Changing a nanobody against a DUF2441 domain-containing protein

The surface this nanobody covers is made of helical segments and neighboring loops, where nonpolar and aromatic side chains lie among charged ones. It belongs to a DUF2441 domain-containing protein from Paenibacillus lutimineralis. All structures here are modeled, and every verdict on binding is a prediction drawn from them, not a measurement.

Target sequence: MNSTLNHYLITLREVVFEEVRAEMFPDYPSRQRGLWVMPMDSKPFIYWWGNLGREGKLFSVKLTGKLHRANQDFLILNTRPLNVLRENAIKYWSGDGAQNSYQAEILFEGDVEVLEEINYTVDEKL

Starting nanobody: DVQLQASGGGSVQAGGSLRLSCVASQNISPNYPMGWYRQVPGSQRERVALIFKDELYYAGSVEGRFTISRDNAKNSIYLQMNNLKPEDSAVYYCRAHVPGGYWGQGTQVTVSS

Predicted structure:
Amino acid sequence: MNSTLNHYLITLREVVFEEVRAEMFPDYPSRQRGLWVMPMDSKPFIYWWGNLGREGKLFSVKLTGKLHRANQDFLILNTRPLNVLRENAIKYWSGDGAQNSYQAEILFEGDVEVLEEINYTVDEKL
Amino acid sequence: DVQLQASGGGSVQAGGSLRLSCVASQNISPNYPMGWYRQVPGSQRERVALIFKDELYYAGSVEGRFTISRDNAKNSIYLQMNNLKPEDSAVYYCRAHVPGGYWGQGTQVTVSS
Repeated sequence: MNSTLNHYLITLREVVFEEVRAEMFPDYPSRQRGLWVMPMDSKPFIYWWGNLGREGKLFSVKLTGKLHRANQDFLILNTRPLNVLRENAIKYWSGDGAQNSYQAEILFEGDVEVLEEINYTVDEKL
Repeated sequence: DVQLQASGGGSVQAGGSLRLSCVASQNISPNYPMGWYRQVPGSQRERVALIFKDELYYAGSVEGRFTISRDNAKNSIYLQMNNLKPEDSAVYYCRAHVPGGYWGQGTQVTVSS
């Protein structure tokens, strides 16, 4: 029951976000075709690596394509009116609040050249 | 290629007003958003205001104090900044969200207490 509601909320968010991107921000990457990327030596990397559970492999890459830095707080799932979802999409795509490095995500769409695998040692401290 | 030229920055005391202008080298359809962004050294650019057709969007920190407008006949957008505060000090950039997307050169705004 809760997982069905979350599925509909996620689907609705992604439809509205792509509609806003295509209409208003066509020079930005699509969330439906994009990848998450991050700078190697930044606090955003530590934050995102922790969110992924520190599992899998890391690679350094060369990117050629579209990038968008956006505040992930606008992705919040809720049952608020649909115009609020459109407003959040506009904030996401226009980059509102993306200067906060702990809240930012970087979406990429384009060509990826894998350079090397990285062995990142995570300190147990914060 | 679209060229954007921002101007109108300067120094002002807190509580003062400035009007920024941004002129595009060619006509930009009102179906493409245009906006004002600002940046302080060491930080990422922050969206200040956006205009899309008749829709206006503002950062919460400037709502009620700043007004974006668009004059399609002059290929221009403007930012009227009232009741300026020291935290509004930044380099202000305009942007057209066209395919290819371009930033204008910045104009410095400095608000002293």

Residues are numbered sequentially along each chain, not by an antibody scheme. Changes are always in the binder, and each mutant is made from and compared with the best design so far.

What does E55R+R95H do to the starting design? Glu55 in CDR2 forms a salt bridge with target Arg86, while Arg95 in CDR3 pairs with target Asp27 and rests on Tyr28. The mutant outperforms the start by a wide margin in silico, and both changes are carried forward. Arg55 finds an acidic partner in target Glu23, and His95 only grazes Tyr28. Binder His97 gains a hydrogen bond to Tyr28, and binder Tyr57 now packs on target Met24. A shorter residue at 95 may let CDR3 settle against the target, but the credit cannot be divided between the changes.

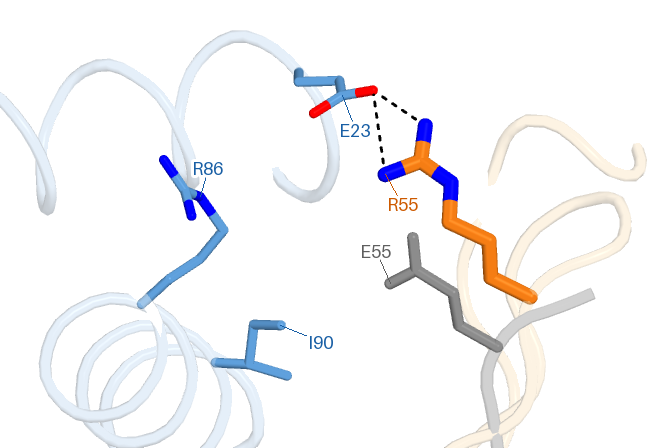
E55R near target Glu23, Arg86 and Ile90, with the old side chain in gray, the new one in orange and target residues in blue. Only one of the repeated predictions is pictured each time, with dashes for its possible hydrogen bonds; the text goes by what most predictions agree on, which may be fewer bonds.

How does P33F+F52D fare? Pro33 in CDR1 lies against target Met24 and Phe25, and Phe52 in CDR2 against Glu23 and Met24. It underperforms severely in silico, with no reliable placement on the target. Phenylalanine may be too bulky at 33, and aspartate would put a negative charge beside Glu23. Either could be responsible.

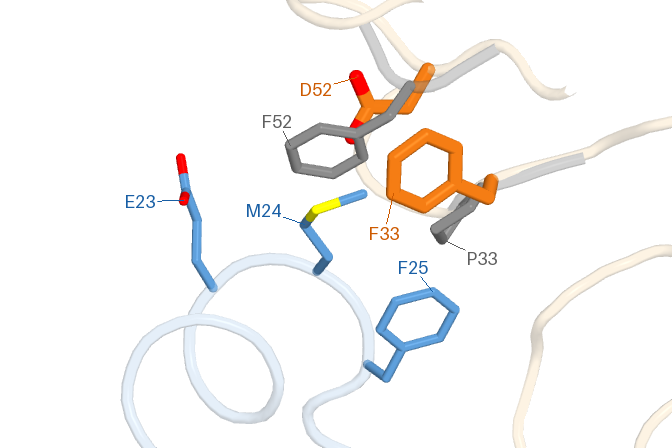
P33F+F52D laid onto the earlier design's pose, with target Glu23, Met24 and Phe25.

What follows from Y57K? Tyr57 in CDR2 packs against target Met24 and Ile90. In silico this mutant underperforms heavily, and its position on the target becomes uncertain. A flexible, charged lysine is probably a poor substitute for a broad ring lying across nonpolar side chains.

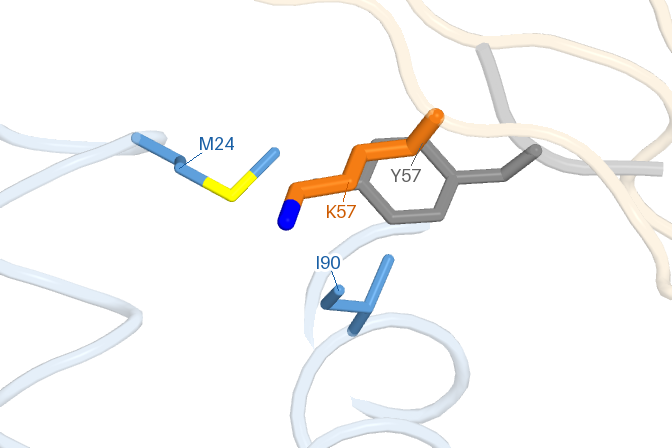
Y57K with target Met24 and Ile90.

What about Y32N, in CDR1? Tyr32 only brushes target Asp27. The mutant performs about level with the best design so far in silico, and the change is not kept. Asn32 is just as marginal a neighbor of Asp27, which suggests that the ring contributes little at this stage.

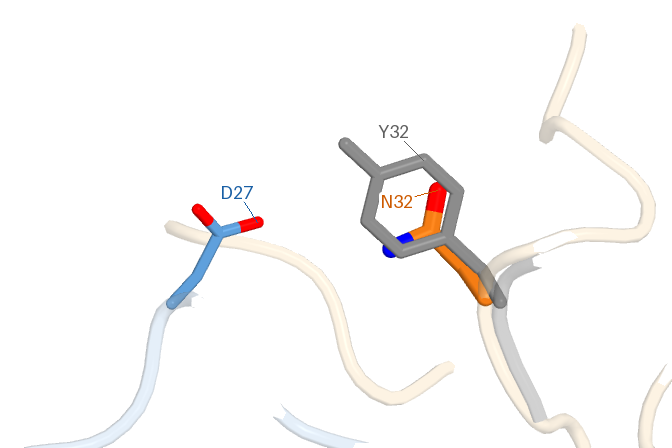
Y32N with target Asp27.

How does P99G compare? Pro99 in CDR3 rests against target Asp27. The mutant outperforms in silico and becomes the best design so far. Gly99 makes a backbone hydrogen bond to Asp27. Binder Tyr32 now packs on target Pro26 and Asp27, and binder Tyr37 on target Ser94. Proline has no backbone NH to donate, so replacing it plausibly frees that group for the aspartate.

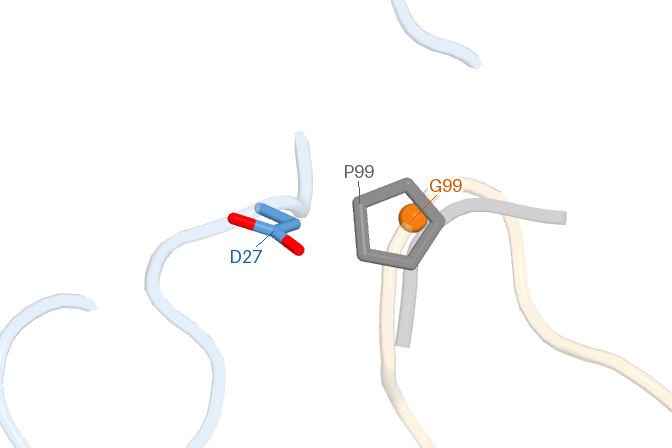
P99G with target Asp27.

Where does D54E+R55K leave the design? In CDR2, Asp54 has no lasting contact with the target, while Arg55 pairs with target Glu23. The result in silico is roughly a tie, and neither change is adopted. Glu54 also stays clear of the target, and Lys55 gives up the salt bridge and sits near the like-charged target Arg86. The backbone hydrogen bond between binder Arg45 and target Gln99 disappears too. Neither lost interaction appears essential.

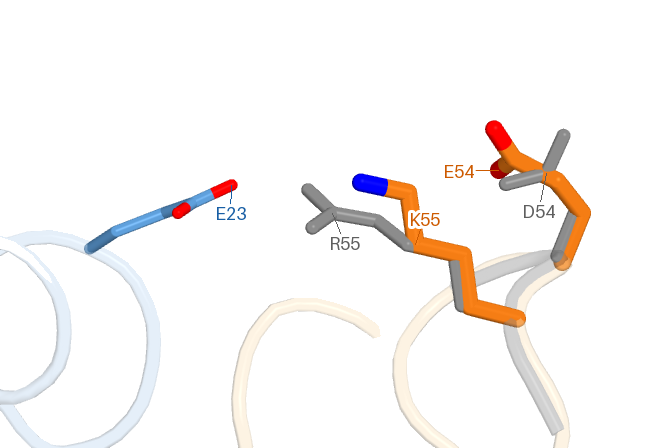
D54E+R55K with target Glu23.

What is the effect of A96G+G101R? Binder Ala96 and Gly101, both in CDR3, have only glancing contact with target Tyr28. This mutant underperforms by a large margin in silico. Gly96 has no stable contact, and Arg101 just reaches target Leu67. In the framework, Gln44 leaves target Ser101 and Arg45 loses its backbone bond to Gln99. These modest losses hardly explain the drop, and a change in the shape of CDR3 is only a guess.

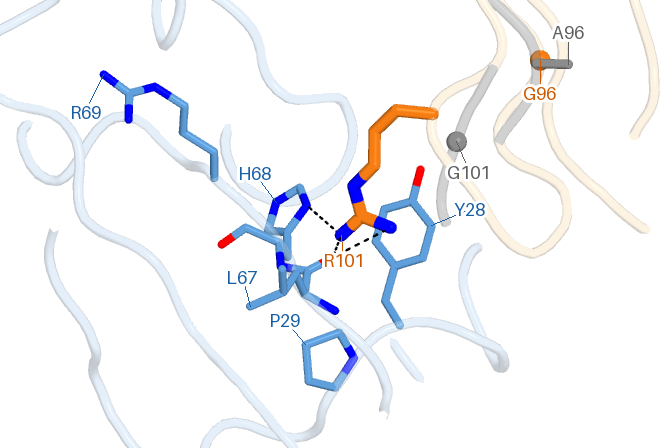
A96G+G101R with target Tyr28, Pro29, Leu67, His68 and Arg69.

How does the design respond to Y57M+H97L? Tyr57 covers target Met24 and Ile90, while His97 in CDR3 packs against Phe25, Tyr28 and Ser94 and hydrogen-bonds to Tyr28. The mutant badly underperforms in silico, and no dependable binding pose emerges. Both replacements are hydrophobic, but neither is flat, and leucine's side chain cannot hydrogen-bond. Shape and polarity may therefore matter, though the two changes cannot be judged separately.

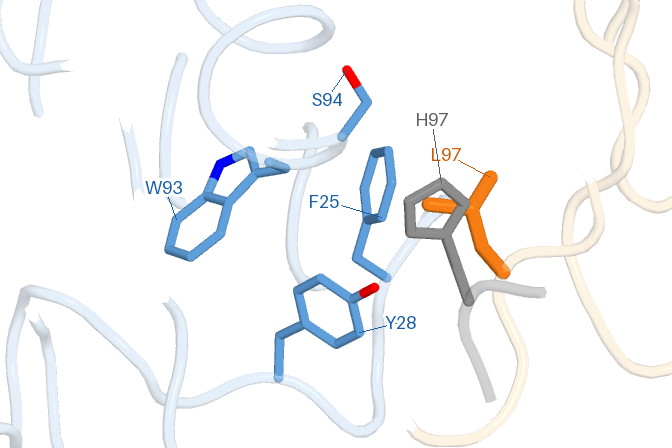
H97L with target Phe25, Tyr28, Trp93 and Ser94.

And H97S on its own? The starting point is the same histidine, set among target Phe25, Tyr28 and Ser94. The mutant underperforms in silico. Ser97 still touches both aromatic residues but loses Ser94 and the hydrogen bond to Tyr28. Binder Arg55 also comes close to target Arg86, and the Arg45 backbone bond to Gln99 is lost. Serine is polar, but probably too short to fill the site and reach the partners that histidine does.

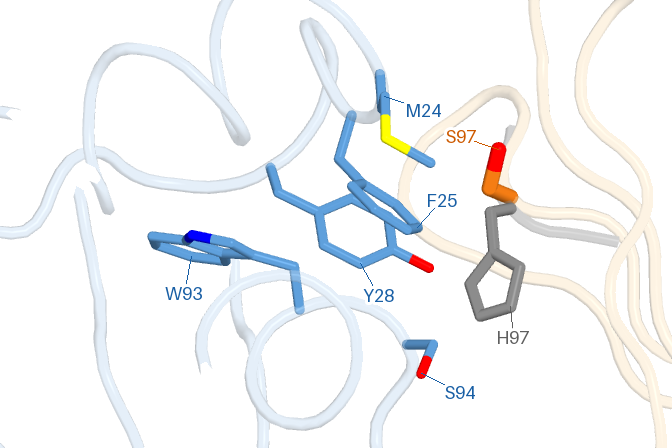
H97S with target Met24, Phe25, Tyr28, Trp93 and Ser94.

What happens with L50R? Leu50 in CDR2 packs on target Ser94. Here the design underperforms sharply in silico and cannot be placed on the target with confidence. The likely trouble is a long, charged side chain in a largely nonpolar part of the interface, where shedding water is costly.

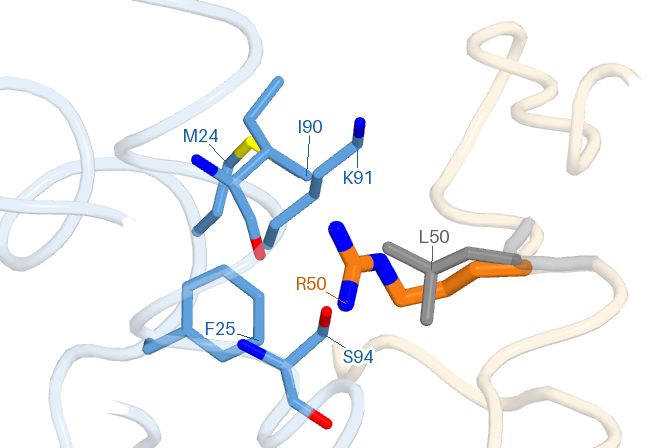
L50R laid onto the earlier design's pose, with target Met24, Phe25, Ile90, Lys91 and Ser94.

How does P33L+F52Y turn out? Pro33 meets target Met24 and Phe25, and Phe52 meets Glu23 and Met24. The pair underperforms greatly in silico, leaving the pose unresolved. Leucine stays nonpolar and tyrosine stays aromatic, yet one removes proline's backbone constraint and the other adds a hydroxyl. The fit around Met24 may be too exact for one or both.

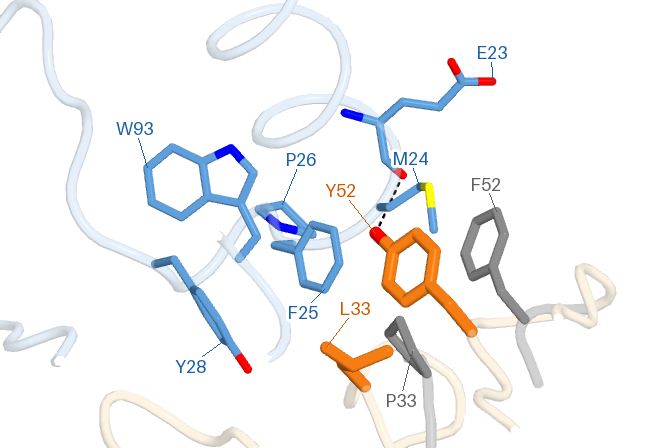
P33L+F52Y with target Glu23, Met24, Phe25, Pro26, Tyr28 and Trp93.

What does G99E bring? Gly99 hydrogen-bonds to target Asp27 through its backbone. Performance in silico is essentially unchanged, and glycine stays. Glu99 keeps the same bond despite sharing the aspartate's charge, while binder Arg55 moves near target Arg86. This supports the idea that the backbone matters more than the side chain at 99.

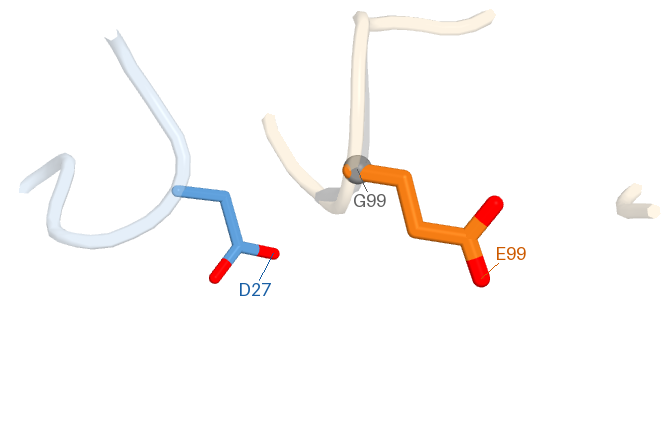
G99E with target Asp27.

What comes of P33D+F52Y? Again the original residues flank target Met24, with Pro33 also touching Phe25 and Phe52 touching Glu23. In silico the mutant underperforms drastically, without a trustworthy pose. Aspartate would bring a charge against nonpolar side chains, a plausible penalty. However, Tyr52 is also present in the leucine mutant and could contribute to both results.

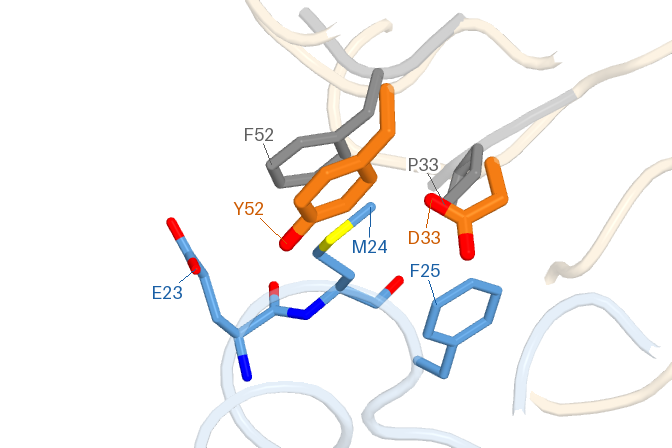
P33D+F52Y laid onto the earlier design's pose, with target Glu23, Met24 and Phe25.

How do things stand with H97V+G100W? His97 packs on target Phe25, Tyr28 and Ser94 and hydrogen-bonds to Tyr28, which Gly100 in CDR3 merely skims. The mutant underperforms by a long way in silico, and the model settles on no convincing complex. Valine lacks histidine's ring and hydrogen bond, while tryptophan adds great bulk where there was no side chain. Either might disrupt the loop's fit.

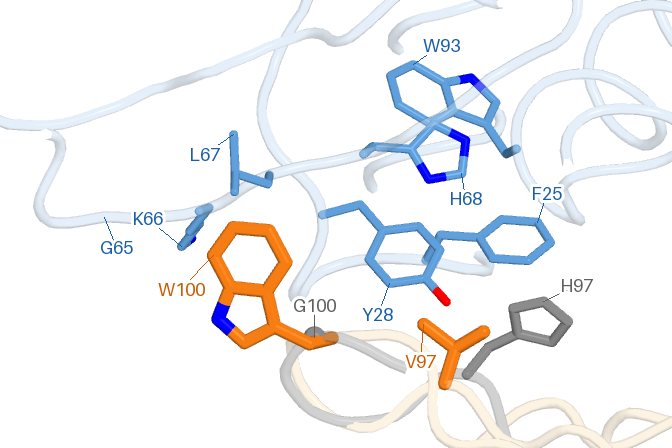
H97V+G100W laid onto the earlier design's pose, with target Phe25, Tyr28, Trp93 and the stretch from Gly65 to His68.

What is the result of F52W+G99V? Phe52 lies on target Glu23 and Met24, and the Gly99 backbone bonds to Asp27. This combination underperforms in silico. Trp52 keeps the same partners, and Val99 retains the backbone bond while also packing on Asp27. However, binder Arg55 loses its salt bridge to Glu23, and Arg45 its backbone bond to Gln99. The lysine mutant loses those too without a clear penalty, so strain from the larger ring or the branched valine may be the better explanation.

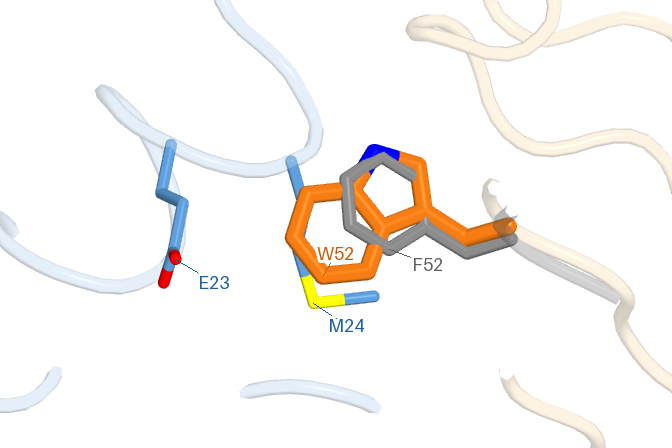
F52W with target Glu23 and Met24.

How does P33A+R55E perform? Pro33 contacts target Met24 and Phe25, and Arg55 pairs with Glu23. It underperforms steeply in silico. Ala33 keeps Phe25 but loses Met24, and Glu55 sits near the like-charged Glu23. Binder Tyr32 and Tyr57 gain hydrogen bonds to target Asp27 and Arg86, respectively. In the framework, Gln44 leaves target Ser101, and Arg45 and Arg47 lose hydrogen bonds to Gln99 and Ser94. Thinner packing and charge repulsion probably outweigh the gains, in unknown shares.

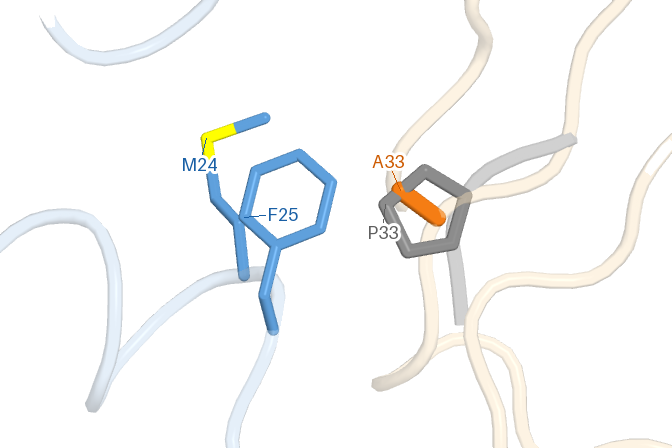
P33A with target Met24 and Phe25.

The best design overall carries E55R+R95H+P99G. It far outperforms the starting nanobody in silico, with a confidently predicted interface.

Final nanobody: DVQLQASGGGSVQAGGSLRLSCVASQNISPNYPMGWYRQVPGSQRERVALIFKDRLYYAGSVEGRFTISRDNAKNSIYLQMNNLKPEDSAVYYCHAHVGGGYWGQGTQVTVSS

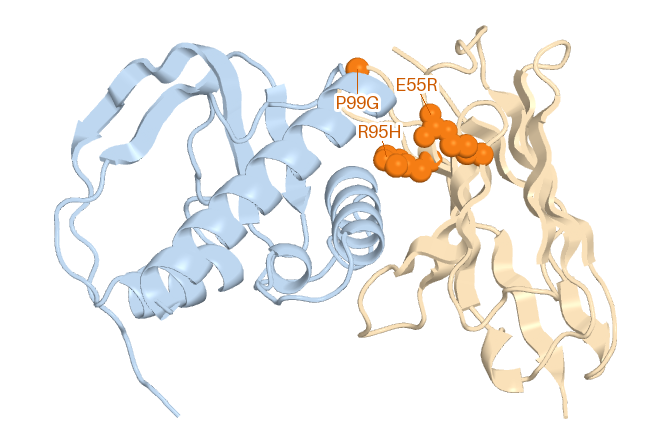
The final complex, with the target in pale blue, the binder in pale orange and the side chains that differ from the start as orange spheres.

The predictions favor close, uncharged packing on the target patch around Met24, Phe25 and Ile90. Compact Pro33, aromatic Phe52 and Tyr57 supply it, with nonpolar Leu50 beside them on target Ser94. The evidence is most direct at 50 and 57, since 33 and 52 change only in combinations. At 97 the predictions favor histidine, a ring that can both pack and hydrogen-bond at target Tyr28. At 99 they favor a free backbone NH for target Asp27, with glycine or glutamate serving about equally. Arginine at 55, near target Glu23, and histidine at 95 are favored as a pair, and lysine appears tolerable at 55.

Framework residues Tyr37, Gln44, Arg45 and Arg47 complete the modeled interface along the target stretch from Ser94 to Ser101, though none is varied here. Positions 32 and 54 look more permissive. The predictions argue against basic side chains at 50 or 57 and against replacing His97. Less certainly, they also disfavor losing Pro33, placing acids near target Glu23, and putting bulky residues in place of binder Gly100 or Gly101.